The target was ribosomal RNA large subunit methyltransferase H.

Target sequence: MQIQLLAVGTKMPTWVTEGFNEYKKRFPADCKLVLHEIAAQKRTRKADLNRVMQQEGKSLLQAIPKGNRIVTLEVKGQAWDTPKLAQQLEKWQMDGRDVTLLIGGPEGLSDECLAAAEQRWSLSKLTLPHPVVRLIVAESLYRAWSLNNNHPYHRE

Starting minibinder sequence: GDSPSEEAIVEADIELRLKAMRKILDAFREENGGPPTEEQKEAVLEIFKDPGNRRRTRRVREVMAEQ

Folding the sequences together gives this model.
Amino acid sequence: MQIQLLAVGTKMPTWVTEGFNEYKKRFPADCKLVLHEIAAQKRTRKADLNRVMQQEGKSLLQAIPKGNRIVTLEVKGQAWDTPKLAQQLEKWQMDGRDVTLLIGGPEGLSDECLAAAEQRWSLSKLTLPHPVVRLIVAESLYRAWSLNNNHPYHRE
Amino acid sequence: GDSPSEEAIVEADIELRLKAMRKILDAFREENGGPPTEEQKEAVLEIFKDPGNRRRTRRVREVMAEQ
Repeated sequence: MQIQLLAVGTKMPTWVTEGFNEYKKRFPADCKLVLHEIAAQKRTRKADLNRVMQQEGKSLLQAIPKGNRIVTLEVKGQAWDTPKLAQQLEKWQMDGRDVTLLIGGPEGLSDECLAAAEQRWSLSKLTLPHPVVRLIVAESLYRAWSLNNNHPYHRE
Repeated sequence: GDSPSEEAIVEADIELRLKAMRKILDAFREENGGPPTEEQKEAVLEIFKDPGNRRRTRRVREVMAEQ
């Protein structure tokens, strides 16, 4: 199974990119984590942010591999603690489809993206700084995987 | 389980977690023009605590106590 993080935004701070890659390289071939970045639209002072969000949403949807399970990251999604996220990982592996996780730009995901989602996951009821979201997702998934595999990372 | 490479991996992961936590708290300070609110601190603790790992949870709580 491949889990693709499909995220708006390129040129993240180096420590974010390096941190993400540290978790990515720890996933086995049968539960592979990958990142696909979508170029952000320009946000000028006069930009219509709703139109920007809609355009980014279309770019995200066009990039989803056919037949993937679609999961969105958004504030009003389900809060999954480590045991619940570990259960989702097991369900995804049993289902056998690859998974695409959608991460929007600073304004969030379009309604079109949310309508396409089979599941919606919330990291926090608060809006988090955009660059950090992908790192938190990678760590959360690795911690859940570690729980399912009895890996020391999850324990002391 | 306490090989030197495993201990180094665990420590590097803790440091990365704490760095992300501090960056989020710094963003809240910028937004507020002052300290993070209690609601913001609680949300950050919920993200970064690890109930199955006493060492990570303690390190996270220590950073929060500085805020």

Nothing was measured experimentally; all structures and binding effects are computational predictions.

In the A27M variant, the predicted interaction with the target was preserved. Ala27, on the binder's first helix, rested against the target's Pro129, and methionine met the same proline without finding another partner. The extra length apparently added little, and the starting design remained the incumbent.

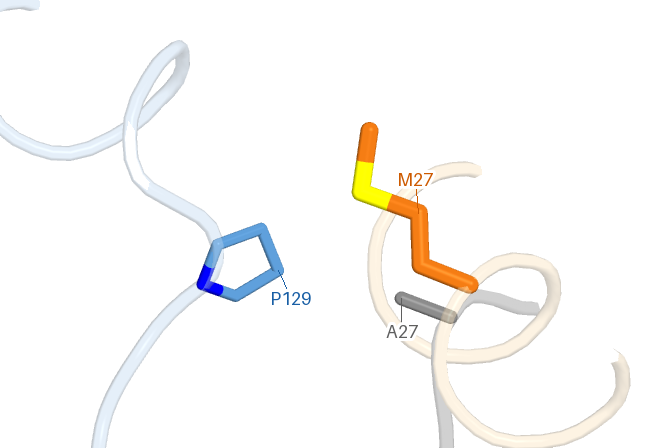
A27M beside the target's Pro129, with the old side chain in gray, the new one in orange and the target residue in blue. The close-ups each come from a single predicted structure, whose polar contacts are dashed; a bond that most other predictions lack is treated as absent in the text.

With K19L in place, the binder was predicted to match the incumbent. Lysine and leucine at this first-helix position both lay against the target's Trp15, suggesting that the ring was served as well by lysine's hydrocarbon stem as by a fully nonpolar side chain. The mutation was not kept.

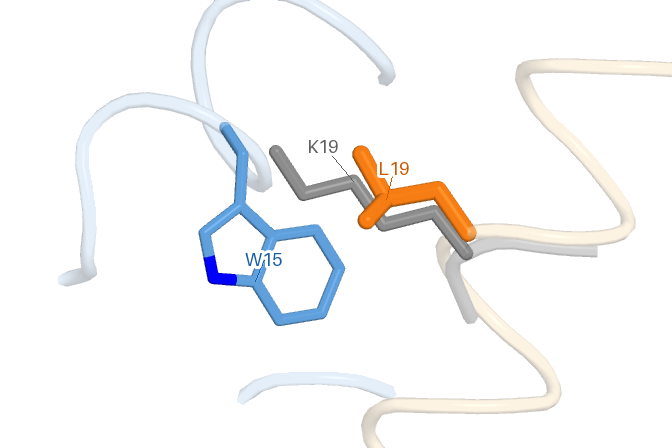
K19L next to the target's Trp15.

When K23R was made in this binder, predicted binding went up. Lys23, one helical turn farther along, had also touched the target's Trp15. Arginine kept that contact, reached the target's Leu135 and formed a salt bridge with its Glu18. The longer reach and flat, charged tip plausibly helped, although contacts also shifted elsewhere: the binder's Asp13 and Arg17 gained hydrogen bonds to the backbone of the target's Tyr153. This design became the incumbent.

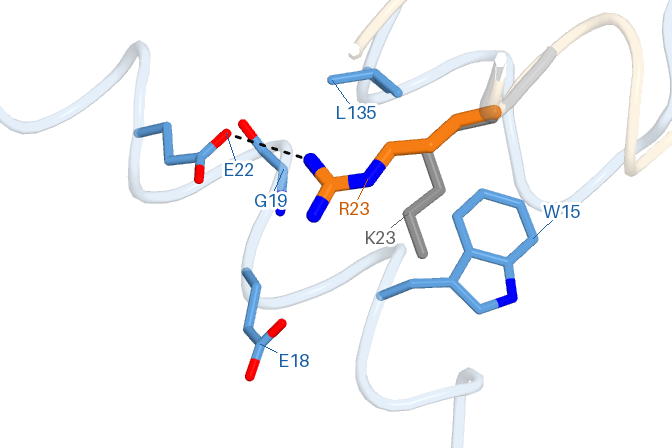
K23R, with the old binder laid onto the new pose, among target residues including Trp15, Glu18 and Leu135.

The complex between the target and the E39L variant was modelled as less tight than the incumbent's. Glu39, on the binder's second helix, leaned on Leu126 in a target loop, whereas leucine only grazed it. A more hydrophobic side chain thus made the poorer contact, perhaps because of its branched shape, and glutamate stayed.

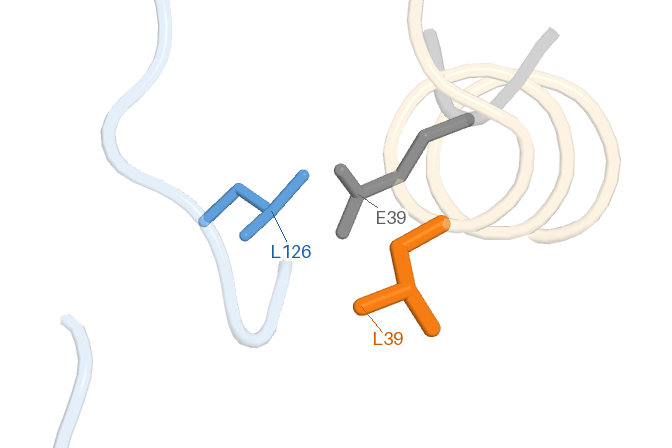
E39L near the target's Leu126.

The next design carried L16F, which greatly worsened predicted binding. Leu16, on the binder's first helix, nestled against the target's helical residues Glu22, Tyr23 and Arg26. Phenylalanine retained only Tyr23, and the binder's hydrogen bonds to the backbone of the target's Tyr153 disappeared. The rigid ring probably fitted this surface poorly and disturbed its neighbours, so leucine was retained.

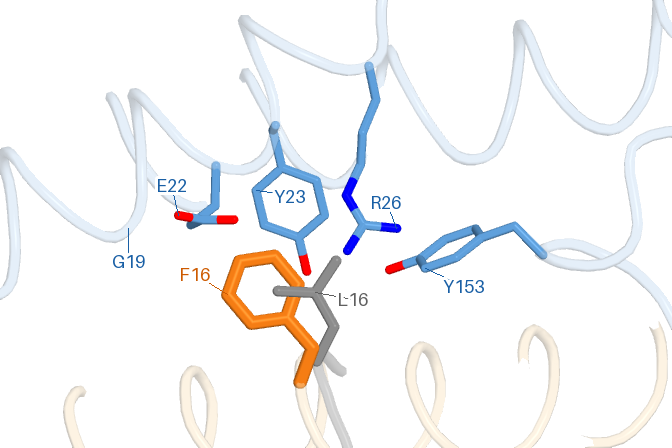
L16F among target residues including Glu22, Tyr23, Arg26 and Tyr153.

When the A43L variant was compared with the incumbent, its computed binding was far worse. Ala43, on the binder's second helix, sat against the target's Leu126. Leucine also reached Ser124 and Leu128 of that loop, but the binder's Ile47 lost its own contact with Leu128. The likely reading is that the helix lay too close to the loop to accept more bulk. Alanine stayed.

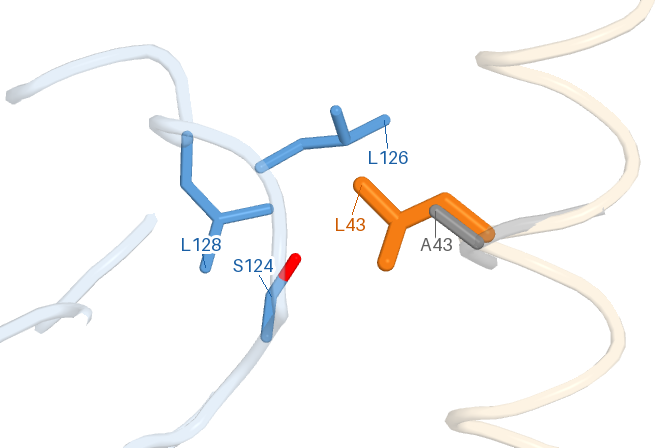
A43L beside the target's Ser124, Leu126 and Leu128.

In the D13E variant, the modelled interaction kept about the same strength. Both acids, projecting from the binder's first helix, formed a salt bridge with the target's Arg26 and touched its Tyr153. Glutamate gave up the hydrogen bond to that tyrosine's backbone at no evident net cost, possibly because the charge pair survived. The incumbent stood.

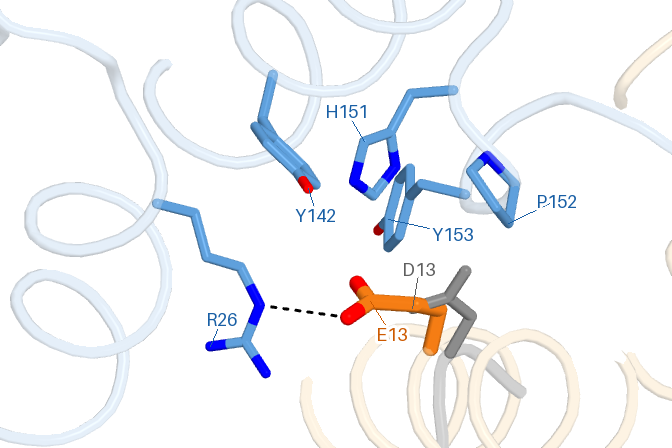
D13E with the target's Arg26, Tyr142, His151, Pro152 and Tyr153.

With Q40S in place, the binder was expected to underperform the incumbent. Gln40, on the second helix, lay against the target's Leu126, which serine scarcely reached. The binder's adjacent Glu39 lost hold of the same leucine. Serine was probably too short to cover this part of the loop and was set aside.

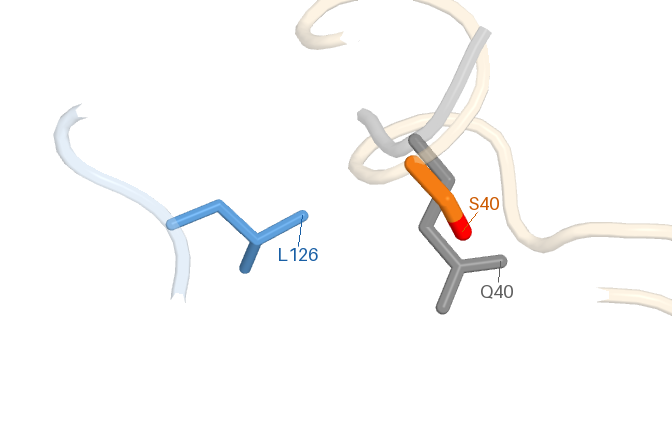
Q40S near the target's Leu126.

When Q40L was made instead, predicted binding went down. Leucine only brushed the target's Leu126 and Pro129, and the binder's Ala27 parted from that proline. Since neither a small polar residue nor a larger nonpolar one reproduced the contact with Leu126, glutamine's reach and shape seemed to matter, and it was kept.

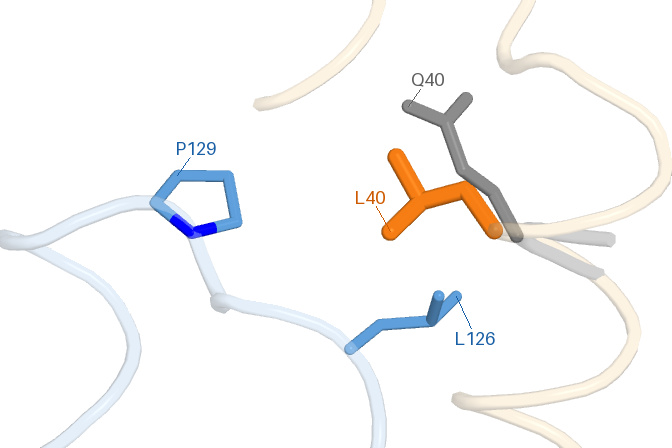
Q40L with the target's Leu126 and Pro129.

The complex with the R17A variant was predicted to be far tighter than the incumbent's. Arg17, on the binder's first helix, had formed a salt bridge with the target's Glu139 and contacted its Tyr153, but it also pressed a positive charge against the target's Arg143. With alanine, the backbone at this position hydrogen-bonded to the target's Tyr23, while the binder's Glu6 and Val10 settled against the target's Pro152, and Val10 against Tyr153 too. Relief of repulsion and crowding probably outweighed the losses, which included the salt bridge from the binder's Arg23 to the target's Glu18. The incumbent now carried R17A/K23R.

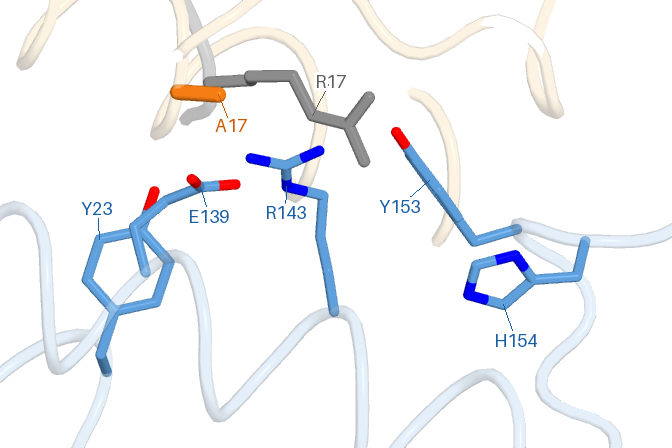
R17A among target residues including Tyr23, Glu139, Arg143 and Tyr153.

Next came I24V, which improved predicted binding. Ile24, on the binder's first helix, touched the target's Trp15, Val132 and Ile136. Valine, one carbon smaller, let go of the tryptophan but held the aliphatic pair, and the binder's Ala27 and Phe28 gained contact with the target's Pro129 and Leu128, respectively. Trimming the side chain may have let the helix seat better on this hydrophobic patch. The mutation joined the incumbent.

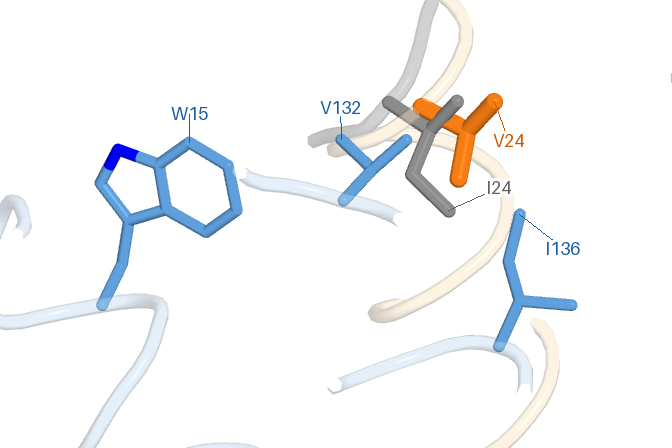
I24V with the target's Trp15, Val132 and Ile136.

Set against the incumbent, the R56M variant was judged equivalent in computed binding. Arg56, on the binder's third helix, paired with the target's Glu139 while lying close to its like-charged Arg143. Methionine had neither interaction and merely skimmed the target's Tyr153. The lost attraction and lost repulsion may have roughly cancelled, and arginine remained.

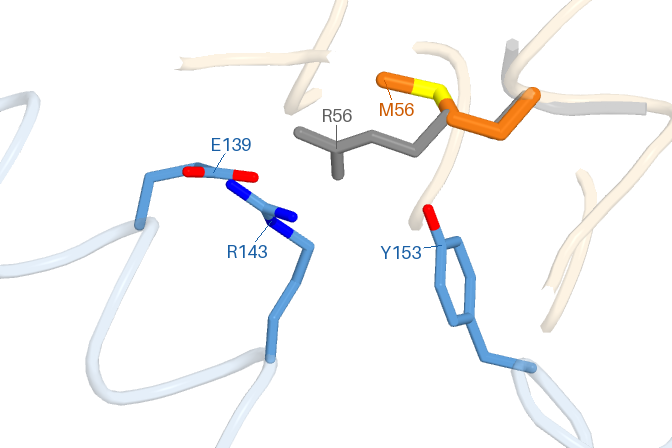
R56M near the target's Glu139, Arg143 and Tyr153.

In the I9R variant, the predicted strength of the interaction was preserved. Ile9, early in the binder's first helix, had no lasting contact with the target, whereas arginine reached the target's His151. That contact was presumably too peripheral to matter much, and the mutation was not carried forward.

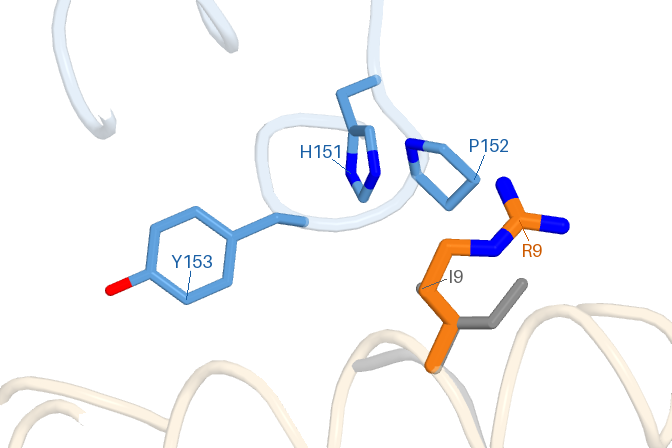
I9R beside the target's His151, Pro152 and Tyr153.

With V24Y in place, the binder was predicted to fall far short of the incumbent. Tyrosine kept valine's contacts with the target's Val132 and Ile136 and extended to its Leu128 and Pro129. However, the binder's Phe28 lost Leu128, and its Ala17 lost the backbone hydrogen bond to the target's Tyr23. The ring probably wedged the helix out of position, in keeping with a preference for valine over isoleucine as well. Valine stayed.

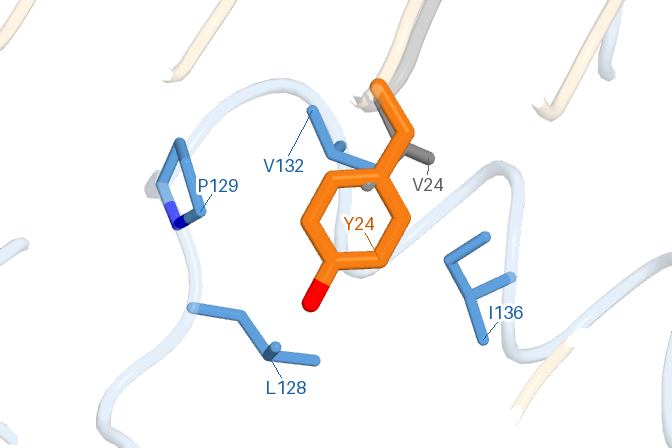
V24Y among the target's Leu128, Pro129, Val132 and Ile136.

When D13E was made again, now alongside Ala17 and Val24 in the binder, predicted binding stayed put. Aspartate here paired with the target's Arg26 and hydrogen-bonded to its Tyr142. Glutamate lost the hydrogen bond but kept the salt bridge and touched the target's Tyr142 and His151. As before, either acid seemed able to serve the arginine, and the incumbent was unchanged.

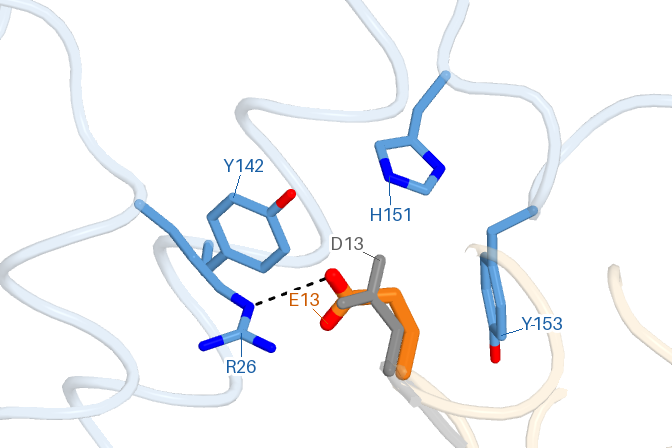
D13E with the target's Arg26, Tyr142, His151 and Tyr153.

The complex with the E11L variant was modelled as about as tight as the incumbent's. Neither glutamate nor leucine at this first-helix position made persistent contact with the target, which probably explains why removing the charge mattered so little. Glutamate was retained.

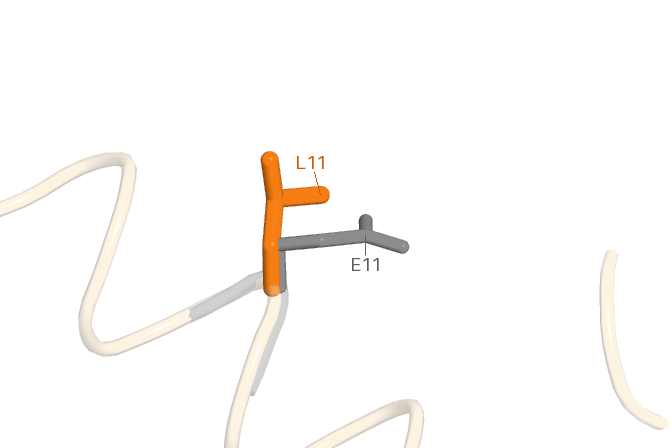
E11L, with no target residue close enough to be drawn.

Another design carried E6D, which left predicted binding essentially alone. Glu6, near the start of the binder's first helix, touched the target's Pro152. Aspartate did the same and added a salt bridge to the target's Arg155. The contacts did not explain why this brought no gain, though exposed ion pairs often contribute little. The mutation was not kept.

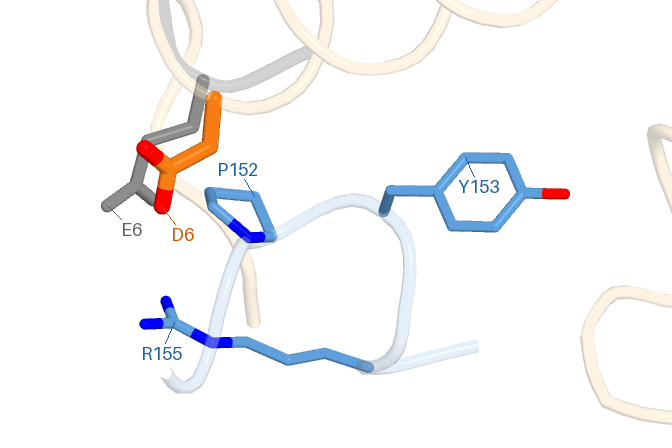
E6D near the target's Pro152, Tyr153 and Arg155.

The A27Q variant was weighed against the incumbent, and its computed binding was equivalent. Where alanine touched only the target's Pro129, glutamine also reached its Trp15 and Val132. As with methionine earlier, the position appeared to have room for a longer side chain without rewarding it, so alanine remained.

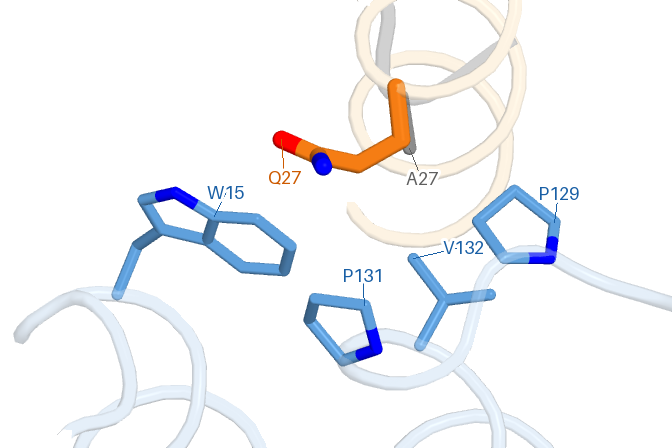
A27Q with the target's Trp15, Pro129, Pro131 and Val132.

In the A17R variant, the predicted interaction was weakened. The restored arginine regained its salt bridge with the target's Glu139, along with its closeness to the target's Arg143. Meanwhile the binder's Arg56 lost its own bridge to Glu139, and its Val10 left the target's Tyr153. The reversal supported the inference that a long, positive side chain cost more here than it earned. Alanine was kept.

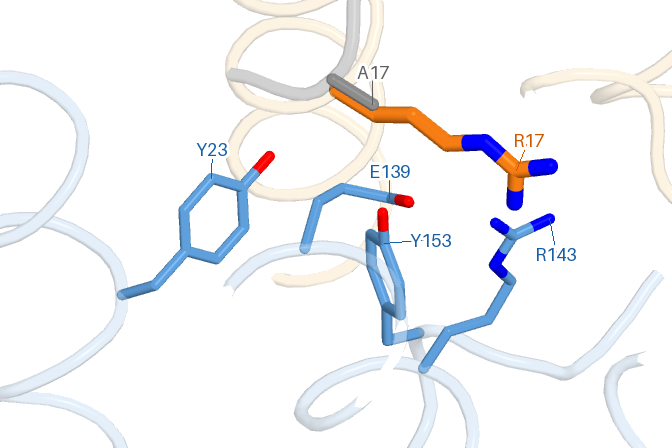
A17R among the target's Tyr23, Glu139, Arg143 and Tyr153.

The best design of the series carried R17A/K23R/I24V. It was predicted to bind far better than the starting design, and its interface was modelled with confidence.

Final sequence: GDSPSEEAIVEADIELALKAMRRVLDAFREENGGPPTEEQKEAVLEIFKDPGNRRRTRRVREVMAEQ

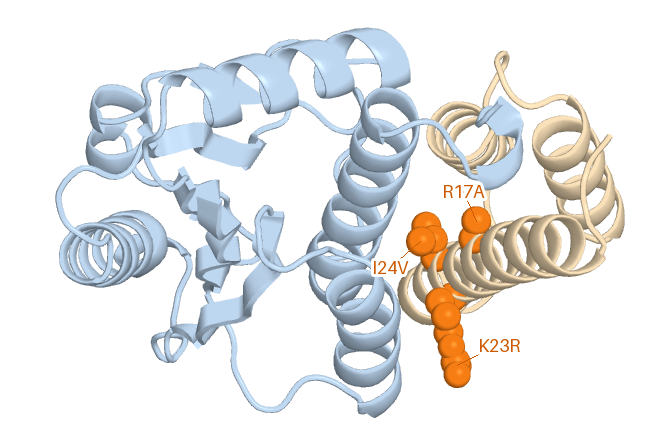
The whole final complex, with the target in pale blue, the binder in pale orange and the side chains that differ from the start as orange spheres.

Against this target, the predictions favored a close fit along the binder's first helix. They preferred leucine to phenylalanine at position 16, against the target's Glu22, Tyr23 and Arg26; alanine to arginine at 17; and compact valine at 24, over the target's Val132 and Ile136. Arginine was favored over lysine at 23, beside the target's Trp15, although its salt bridge did not persist in the final model. Either acid at 13 could pair with the target's Arg26. On the binder's second helix, Glu39, Gln40 and a small Ala43 were preferred near the target's Leu126, while Ile47, which was never varied, lay against the target's Leu128 and Ile136.

The predictions most strongly disfavored added bulk at binder positions 16, 24 and 43, even where it touched more of the target. They also disfavored a salt bridge from position 17 to the target's Glu139 that brought a positive charge up against its Arg143. The mutations tried at binder positions 6, 9, 11, 19, 27 and 56 made little difference. Overall, the models favored side chains sized to let their neighbours reach the target as well.